A lysine on a helix stands out at this site on a bacterial STAS/SEC14 domain-containing protein, offering both a positive charge and a long nonpolar stem beside a patch of leucines and phenylalanines. Facing this target is an 83-residue minibinder. Every structure and every effect on binding described here is predicted by computer, not measured.

Target sequence: MKFEDSKYSRHLAYKKETFSFGTVYVTEHFLLSEFNEGIHVDNNIAKELVSRFSNVISKGIKIGYIANRYNSYSFDPQLWVDFNKDYDAFVASAIVTYSNFSYLNASLEKKFFNKSLKRCKSVEEAIEWVLNLEEFKTGINQN

Starting binder: NRFRFPWNRHIKNIEDFVDYLVDYVEDKRKSGEYSKEEAEELVELFIELFEEAIEEDEYDDDEKRQIRKAVKRARRLLRRVRQ

Computed backbone of the complex, before any changes:
Amino acid sequence: MKFEDSKYSRHLAYKKETFSFGTVYVTEHFLLSEFNEGIHVDNNIAKELVSRFSNVISKGIKIGYIANRYNSYSFDPQLWVDFNKDYDAFVASAIVTYSNFSYLNASLEKKFFNKSLKRCKSVEEAIEWVLNLEEFKTGINQN
Amino acid sequence: NRFRFPWNRHIKNIEDFVDYLVDYVEDKRKSGEYSKEEAEELVELFIELFEEAIEEDEYDDDEKRQIRKAVKRARRLLRRVRQ
């Protein structure tokens, strides 16, 4: 299910940012990406995302990230590590997968990263998890 | 951490994933990029991941059978690396 087909697209305020390689939705508490079928997320794409969202993902701003992998695409997992190191903005990240193999493969991503990473089977599961994080309930998360 | 295994690829099933793991480890050992100990650590990590996956409710009996086969193949690879 894409974000715009979910109940949360009707209940949450969001801004839709469109790129040649996909779409990113910006909400108060999370970014949600939906990239195009068959792309490879490389360093150039990562730089473009950083450029567009630098004011949202700056240090001191606490926001979640959701990768909705509705379309099949690839990326170098090292970009995930490099992004979090340079922009320590994401309090938590979720990956939404649509096959049991992709769910198993996401276990490798979780194992190699030192940050909170949750595997999800739906966009709604991921959004509910992010919105219920303690960082957003207490309002206190000092780095 | 020190391993740059490319795991988010267009591999579509567990059997092909294990084939890739085997080829990757053997190539890195032949080239000298991985020491014996580094190859052991990577293979042991994959065994741990597969064994943890067997205990999850997300996989059906056929999928768990394939994961158990993957564990056996990874353990054979581990024995080869240790020799």
């Amino acid at each position: 299910m894409k974000f715009e087909d979910s109940k949360y697209s009707r209940h949450l305020a969001y801004k839709k940012e469109t790129f040649s390689f996909g779409t990113v939705y910006v909400t108060e508490h999370f970014l949600l990406s939906e990239f195009n079928e068959g792309i490879h997320v490389d360093n150039n794409i990562a730089k473009e995302l950083v450029s567009r969202f630098s004011n949202v993902i700056s240090k001191g701003i606490k926001i979640g990230y959701i990768a909705n992998r509705y379309n099949s695409y690839s990326f170098d997992p090292q970009l995930w590590v490099d992004f979090n190191k340079d922009y320590d903005a994401f309090v938590a990240s979720a990956i939404v997968t649509y096959s049991n193999f992709s769910y198993l493969n996401a276990s490798l991503e979780k194992k190699f990263f030192n940050k909170s990473l949750k595997r999800c089977k739906s966009v709604e599961e991921a959004i509910e998890w992010v919105l219920n994080l303690e960082e957003f309930k207490t309002g206190i998360n000092q780095n | 951490n020190r391993f740059r295994f490319p795991w988010n690829r267009h591999i579509k099933n567990i059997e092909d994933f294990v084939d890739y793991l085997v080829d990757y480890v053997e190539d890195k050992r032949k080239s000298g990029e991985y020491s014996k100990e580094e190859a052991e650590e990577l293979v042991e990590l994959f065994i741990e991941l597969f064994e943890e996956a067997i205990e999850e409710d997300e996989y059906d009996d056929d999928e768990k059978r394939q994961i158990r086969k993957a564990v056996k193949r990874a353990r054979r690879l581990l024995r080869r690396v240790r020799q």

Each variant makes one substitution in the incumbent, the best binder so far, and is compared with it.

Q: True or false: E48G is predicted to boost the binder's affinity for the target.

A: False; predicted affinity stays level, and the incumbent remains. Binder Glu48, in helix 2, forms a salt bridge with target Lys111, whereas glycine makes no lasting contact. Elsewhere, binder Arg4 gains contact with target Gln78, and binder Leu45 leaves target Phe112. The bridge may be dispensable because binder Glu52 also pairs with that lysine.

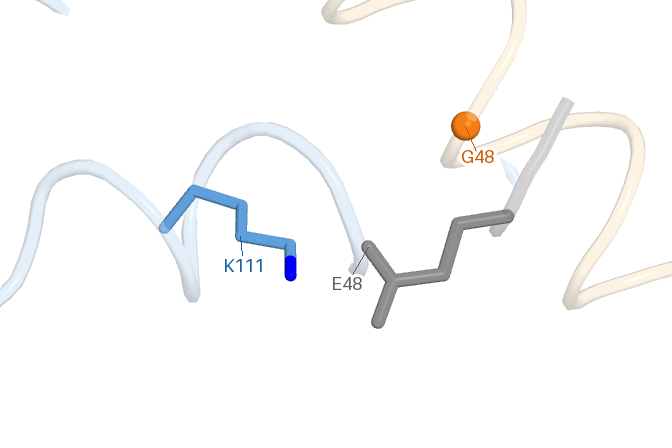
E48G beside target Lys111, with the old side chain gray, the new one orange and the target blue. Only one of the repeated predictions is pictured each time, with dashes for its possible hydrogen bonds; the text counts only contacts that most of the models share.

Q: Might you tell me whether E56I makes this a weaker binder in the model?

A: Yes, a weaker predicted binder. Glu56, in a binder loop, pairs with target Arg119. Isoleucine has no charge to offer the arginine, a likely reason for the loss, although the variant cannot be placed reliably on the target.

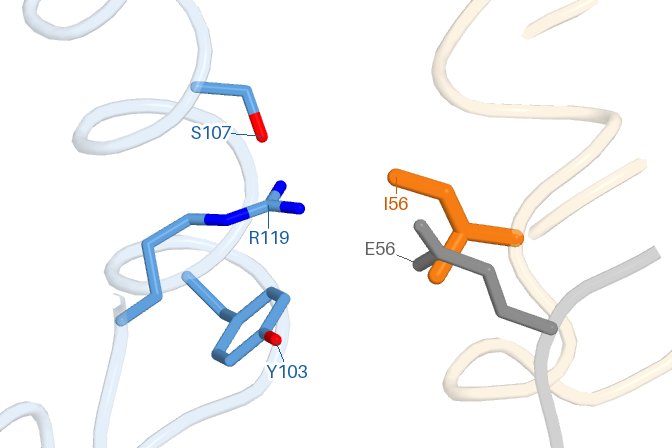
E56I with target Tyr103, Ser107 and Arg119.

Q: What is the expected affinity change for the N8D variant?

A: None to speak of. Binder Asn8 grazes target Phe75 and Pro77, while aspartate grazes target His40 and Ser74, and binder Trp7 loses its contact with target Leu108. Neither side chain seems engaged enough at this loop position to matter, and asparagine stays.

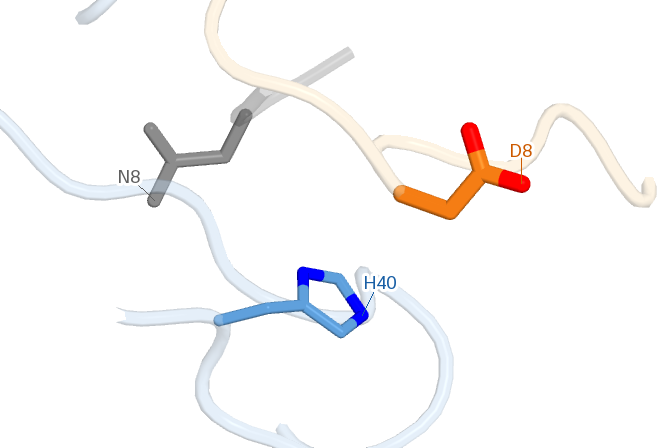
N8D near target His40, with the old binder laid onto the new pose.

Q: For predicted binding, is N1F an upgrade or a downgrade?

A: Neither; a sideways move, which is not kept. The binder's first residue brushes target Phe112 as asparagine, and both Gln78 and Phe112 as phenylalanine. An aromatic ring probably adds little unless it settles against a surface.

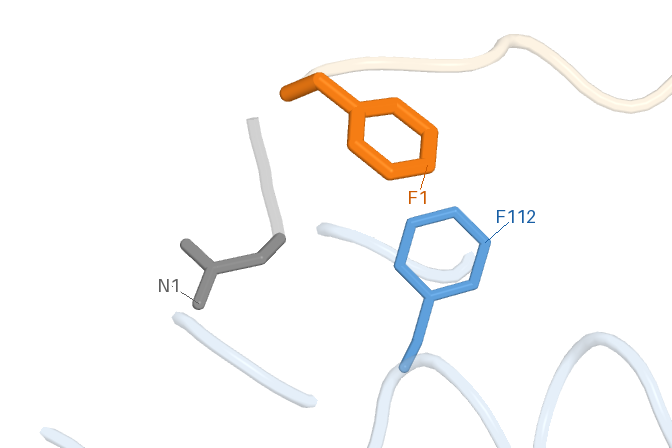
N1F near target Phe112, with the old binder laid onto the new pose.

Q: What's the binding verdict on E52Y?

A: Unfavorable: weaker predicted binding. Binder Glu52, in helix 2, forms a salt bridge with target Lys111, which neutral tyrosine cannot reproduce. The variant's placement is uncertain, so either lost charge or added bulk could be responsible.

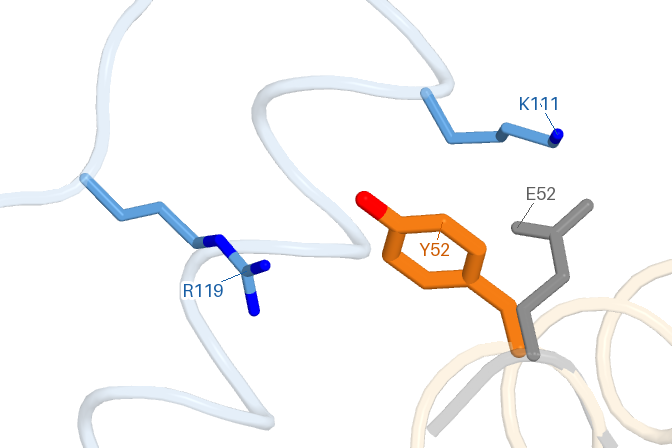
E52Y with target Lys111 and Arg119, the variant laid onto the earlier design's pose.

Q: Could you tell me whether E52V improves affinity?

A: No, computed affinity drops, again without a dependable model of the complex. Small valine and large tyrosine both do worse, which points to the missing carboxylate. Of the two binder glutamates at target Lys111, Glu52 appears to matter more.

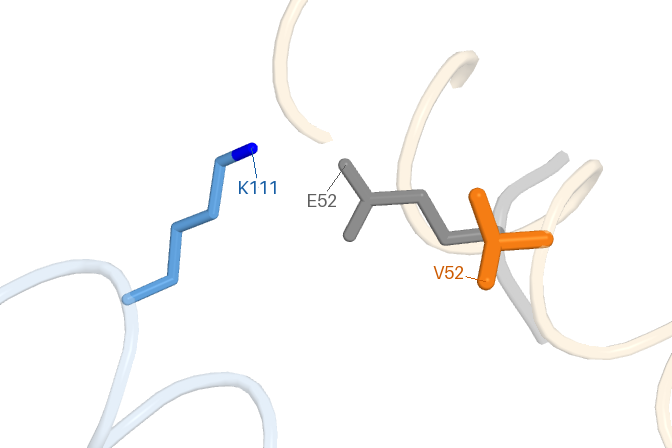
E52V beside target Lys111.

Q: True or false: F3P would boost the modelled affinity.

A: True, modelled affinity goes up, and this variant becomes the incumbent. Binder Phe3 has no stable target contact, and proline only skims target Gln78. Its loop neighbors do more: Arg2 now hydrogen-bonds to the backbone of target Lys111, and Arg4 rests on target Gln78 and pairs with Asp82.

Meanwhile, binder Ile11 and Phe17 leave target Phe101, and binder Leu45 leaves target Phe112. Proline restricts the backbone, so it may help by positioning the arginines on either side.

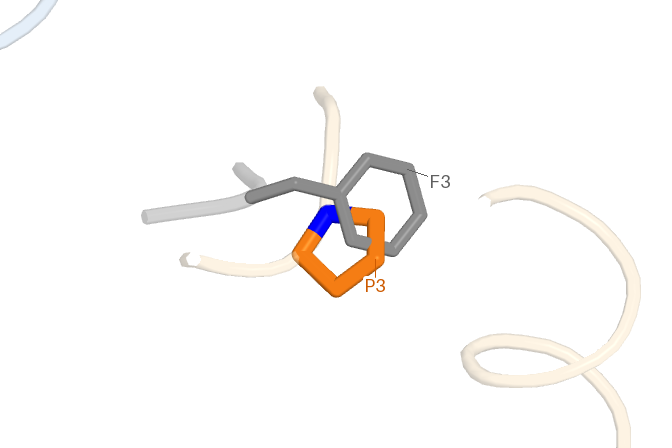
F3P, with the old binder laid onto the new pose and no target residue close enough to draw.

Q: I was wondering whether N13Y weakens binding.

A: Yes, it gives a much weaker predicted binder. Asn13, in a binder loop, lies at the edge of target Phe101. The tyrosine variant has no trustworthy placement, and so light an original contact does not explain the drop. Perhaps the ring is too bulky for this loop.

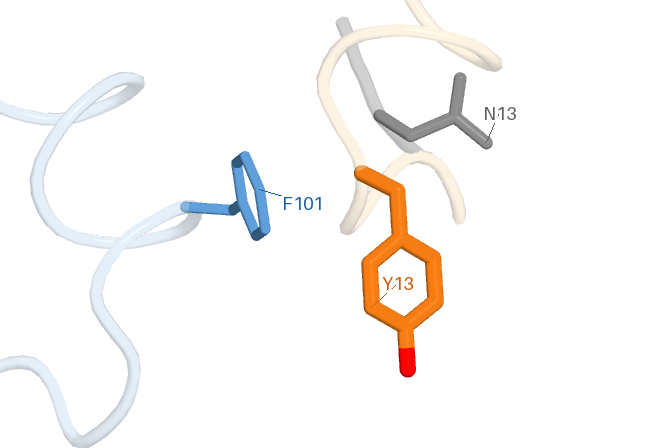
N13Y beside target Phe101.

Q: What affinity change is expected for F5R?

A: A large decrease. Binder Phe5 makes a backbone hydrogen bond to target Gln78. Arginine could in principle keep that bond, yet the variant finds no convincing bound position. The ring may help seat the loop in a way that a flexible, charged side chain cannot.

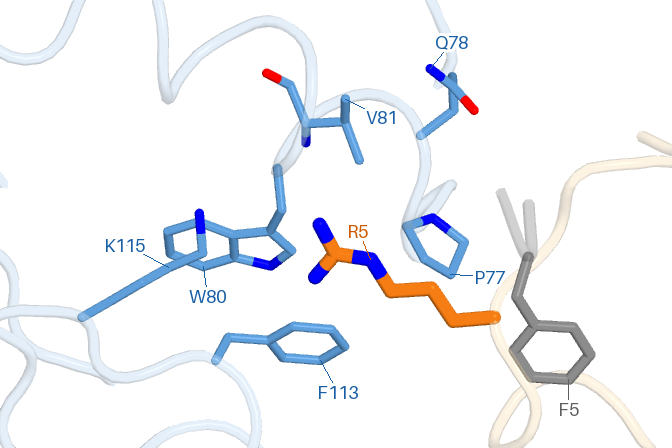
F5R with target Pro77, Gln78, Trp80, Val81, Phe113 and Lys115.

Q: Is N13D an upgrade or a downgrade for computed binding?

A: Neither, so the incumbent stands. Aspartate makes the same glancing contact with target Phe101 as binder Asn13. The two are nearly identical in shape; set beside the tyrosine result, this suggests that size matters more here than charge.

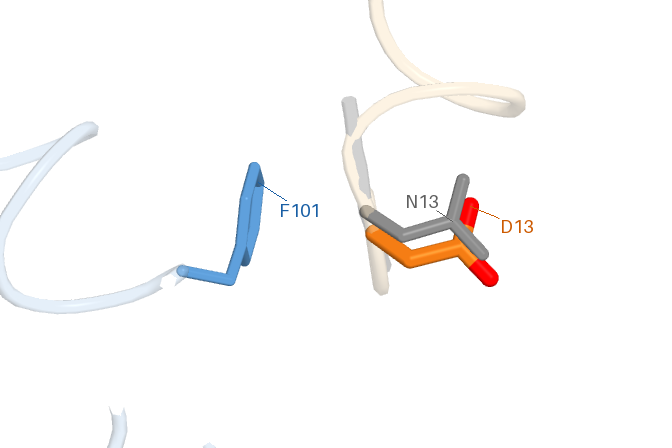
N13D beside target Phe101.

Q: What's the verdict on I67Q?

A: Strongly unfavorable: far weaker predicted binding. Binder Ile67, in helix 3, sits against target Leu104. Glutamine brings a polar amide to that nonpolar contact and might also disturb the binder's own core. Both ideas are inferences, since the variant's bound arrangement is unresolved.

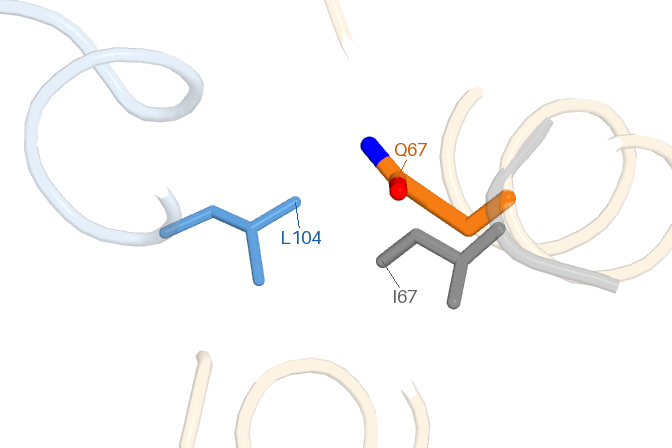
I67Q near target Leu104, the variant laid onto the earlier design's pose.

Q: I'd be obliged if you could tell me whether H10P improves affinity.

A: Yes, predicted affinity improves, and H10P joins F3P in the incumbent. Binder His10 lies against target Gly38, Tyr73 and Ser74, while proline only brushes target His40 and Ser74. Binder Phe17 also regains target Phe101. The lighter local contact does not account for the gain, but proline may hold the loop in a useful shape.

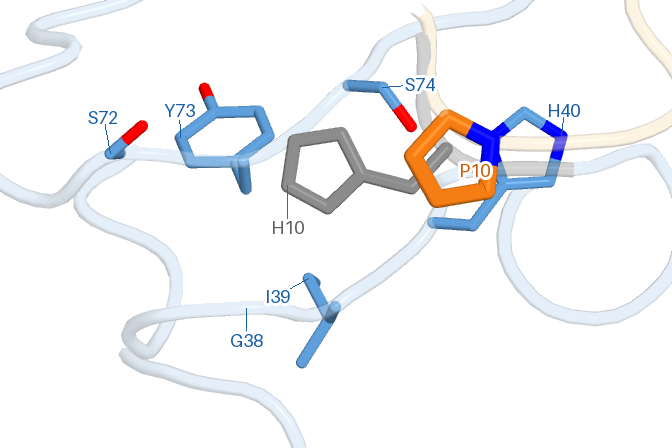
H10P with target Gly38, Ile39, His40, Ser72, Tyr73 and Ser74.

Q: True or false: F17I would raise the computed affinity.

A: False; computed affinity goes down. Binder Phe17, in helix 1, spans target Phe101 and Leu108, whereas isoleucine reaches only Phe101. It is still hydrophobic, but its short, branched shape may fit this surface less well.

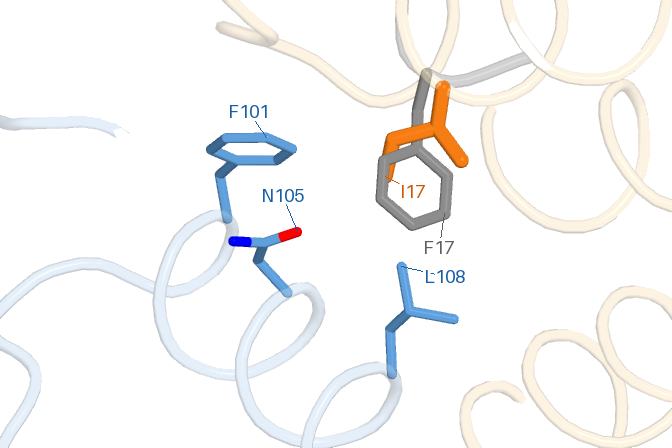
F17I with target Phe101, Asn105 and Leu108.

Q: Might you tell me whether F17M makes the binder weaker?

A: Not weaker; predicted to be far stronger, in fact, and the incumbent takes on F17M. Like isoleucine, methionine keeps target Phe101 and gives up Leu108, so that lost contact alone cannot explain the isoleucine result.

New contacts appear in the binder's loop: Trp7 meets target Asp76, Pro10 settles on target His40, and Ile11 makes a backbone hydrogen bond to target Ser74. A flexible, unbranched side chain may let the loop sit closer than phenylalanine or isoleucine allows.

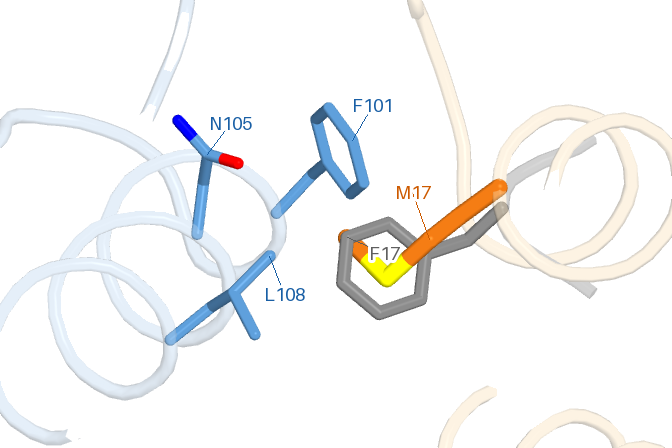
F17M with target Phe101, Asn105 and Leu108.

Q: What is the expected affinity change for E63L?

A: A decrease. Binder Glu63, in helix 3, both touches and hydrogen-bonds to target Asn100; leucine only touches it. Binder Glu58 also loses its backbone hydrogen bond to that asparagine. New contacts from binder Tyr59 to target Tyr103 and from binder Ile67 to target Leu104 apparently fail to compensate.

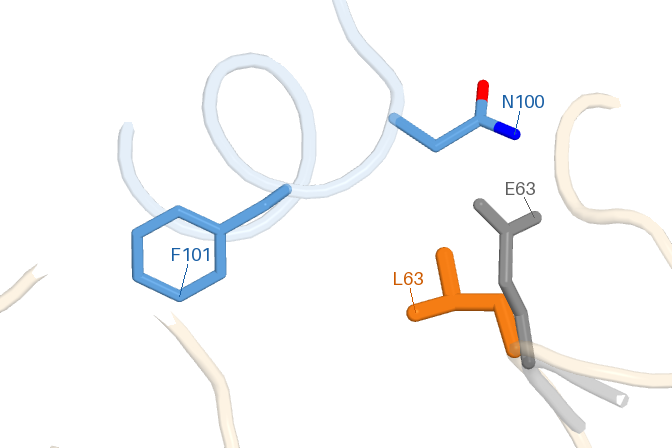
E63L with target Asn100 and Phe101.

Q: For modelled binding, is Y59V an upgrade or a downgrade?

A: A steep downgrade. Tyr59, in a binder loop, lies across target Asn100 and Leu104 and hydrogen-bonds to the latter's backbone. Valine has neither the reach nor the hydroxyl, which plausibly explains the loss, though its own contacts cannot be modelled with confidence.

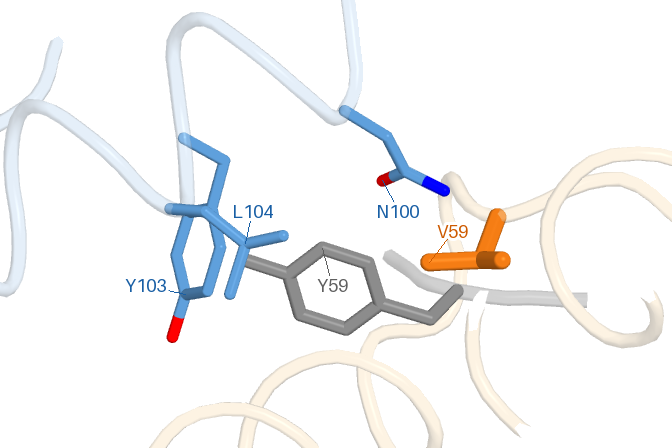
Y59V with target Asn100, Tyr103 and Leu104.

The best design overall carries F3P, H10P and F17M. It is predicted to bind far better than the start, with a confidently modelled interface.

Final binder: NRPRFPWNRPIKNIEDMVDYLVDYVEDKRKSGEYSKEEAEELVELFIELFEEAIEEDEYDDDEKRQIRKAVKRARRLLRRVRQ

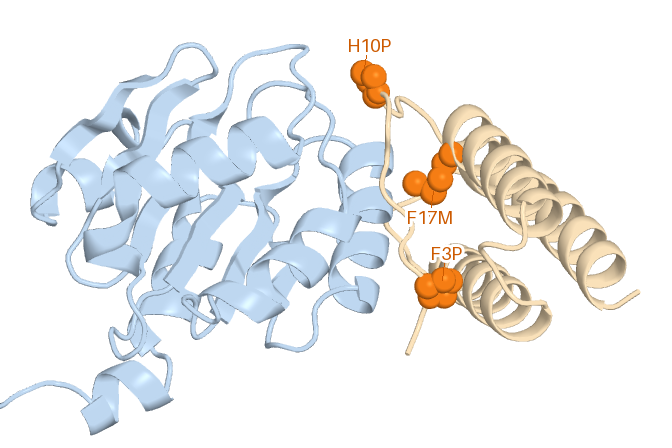
The final complex, with the target pale blue, the binder pale orange and the side chains that differ from the start as orange spheres.

The predictions favor a binder that covers target Phe101, Leu104 and Leu108 with nonpolar side chains, here Trp7, Ile14, Met17, Phe46 and Leu49. Methionine does better at binder position 17 than phenylalanine or isoleucine. Around that patch, they favor glutamates at binder positions 52, 56 and 63, facing target Lys111, Arg119 and Asn100, and a tyrosine at 59 that supplies both a ring and a hydrogen bond. In the binder's opening loop, they prefer prolines at 3 and 10 and phenylalanine at 5.

Binder positions 1, 8 and 48 tolerate the substitutions tried, as does 13 with aspartate. The changes to avoid are hydrophobic replacements for those three glutamates, arginine at 5, a bulky ring at 13, a short side chain at 59 and a polar amide in place of Ile67.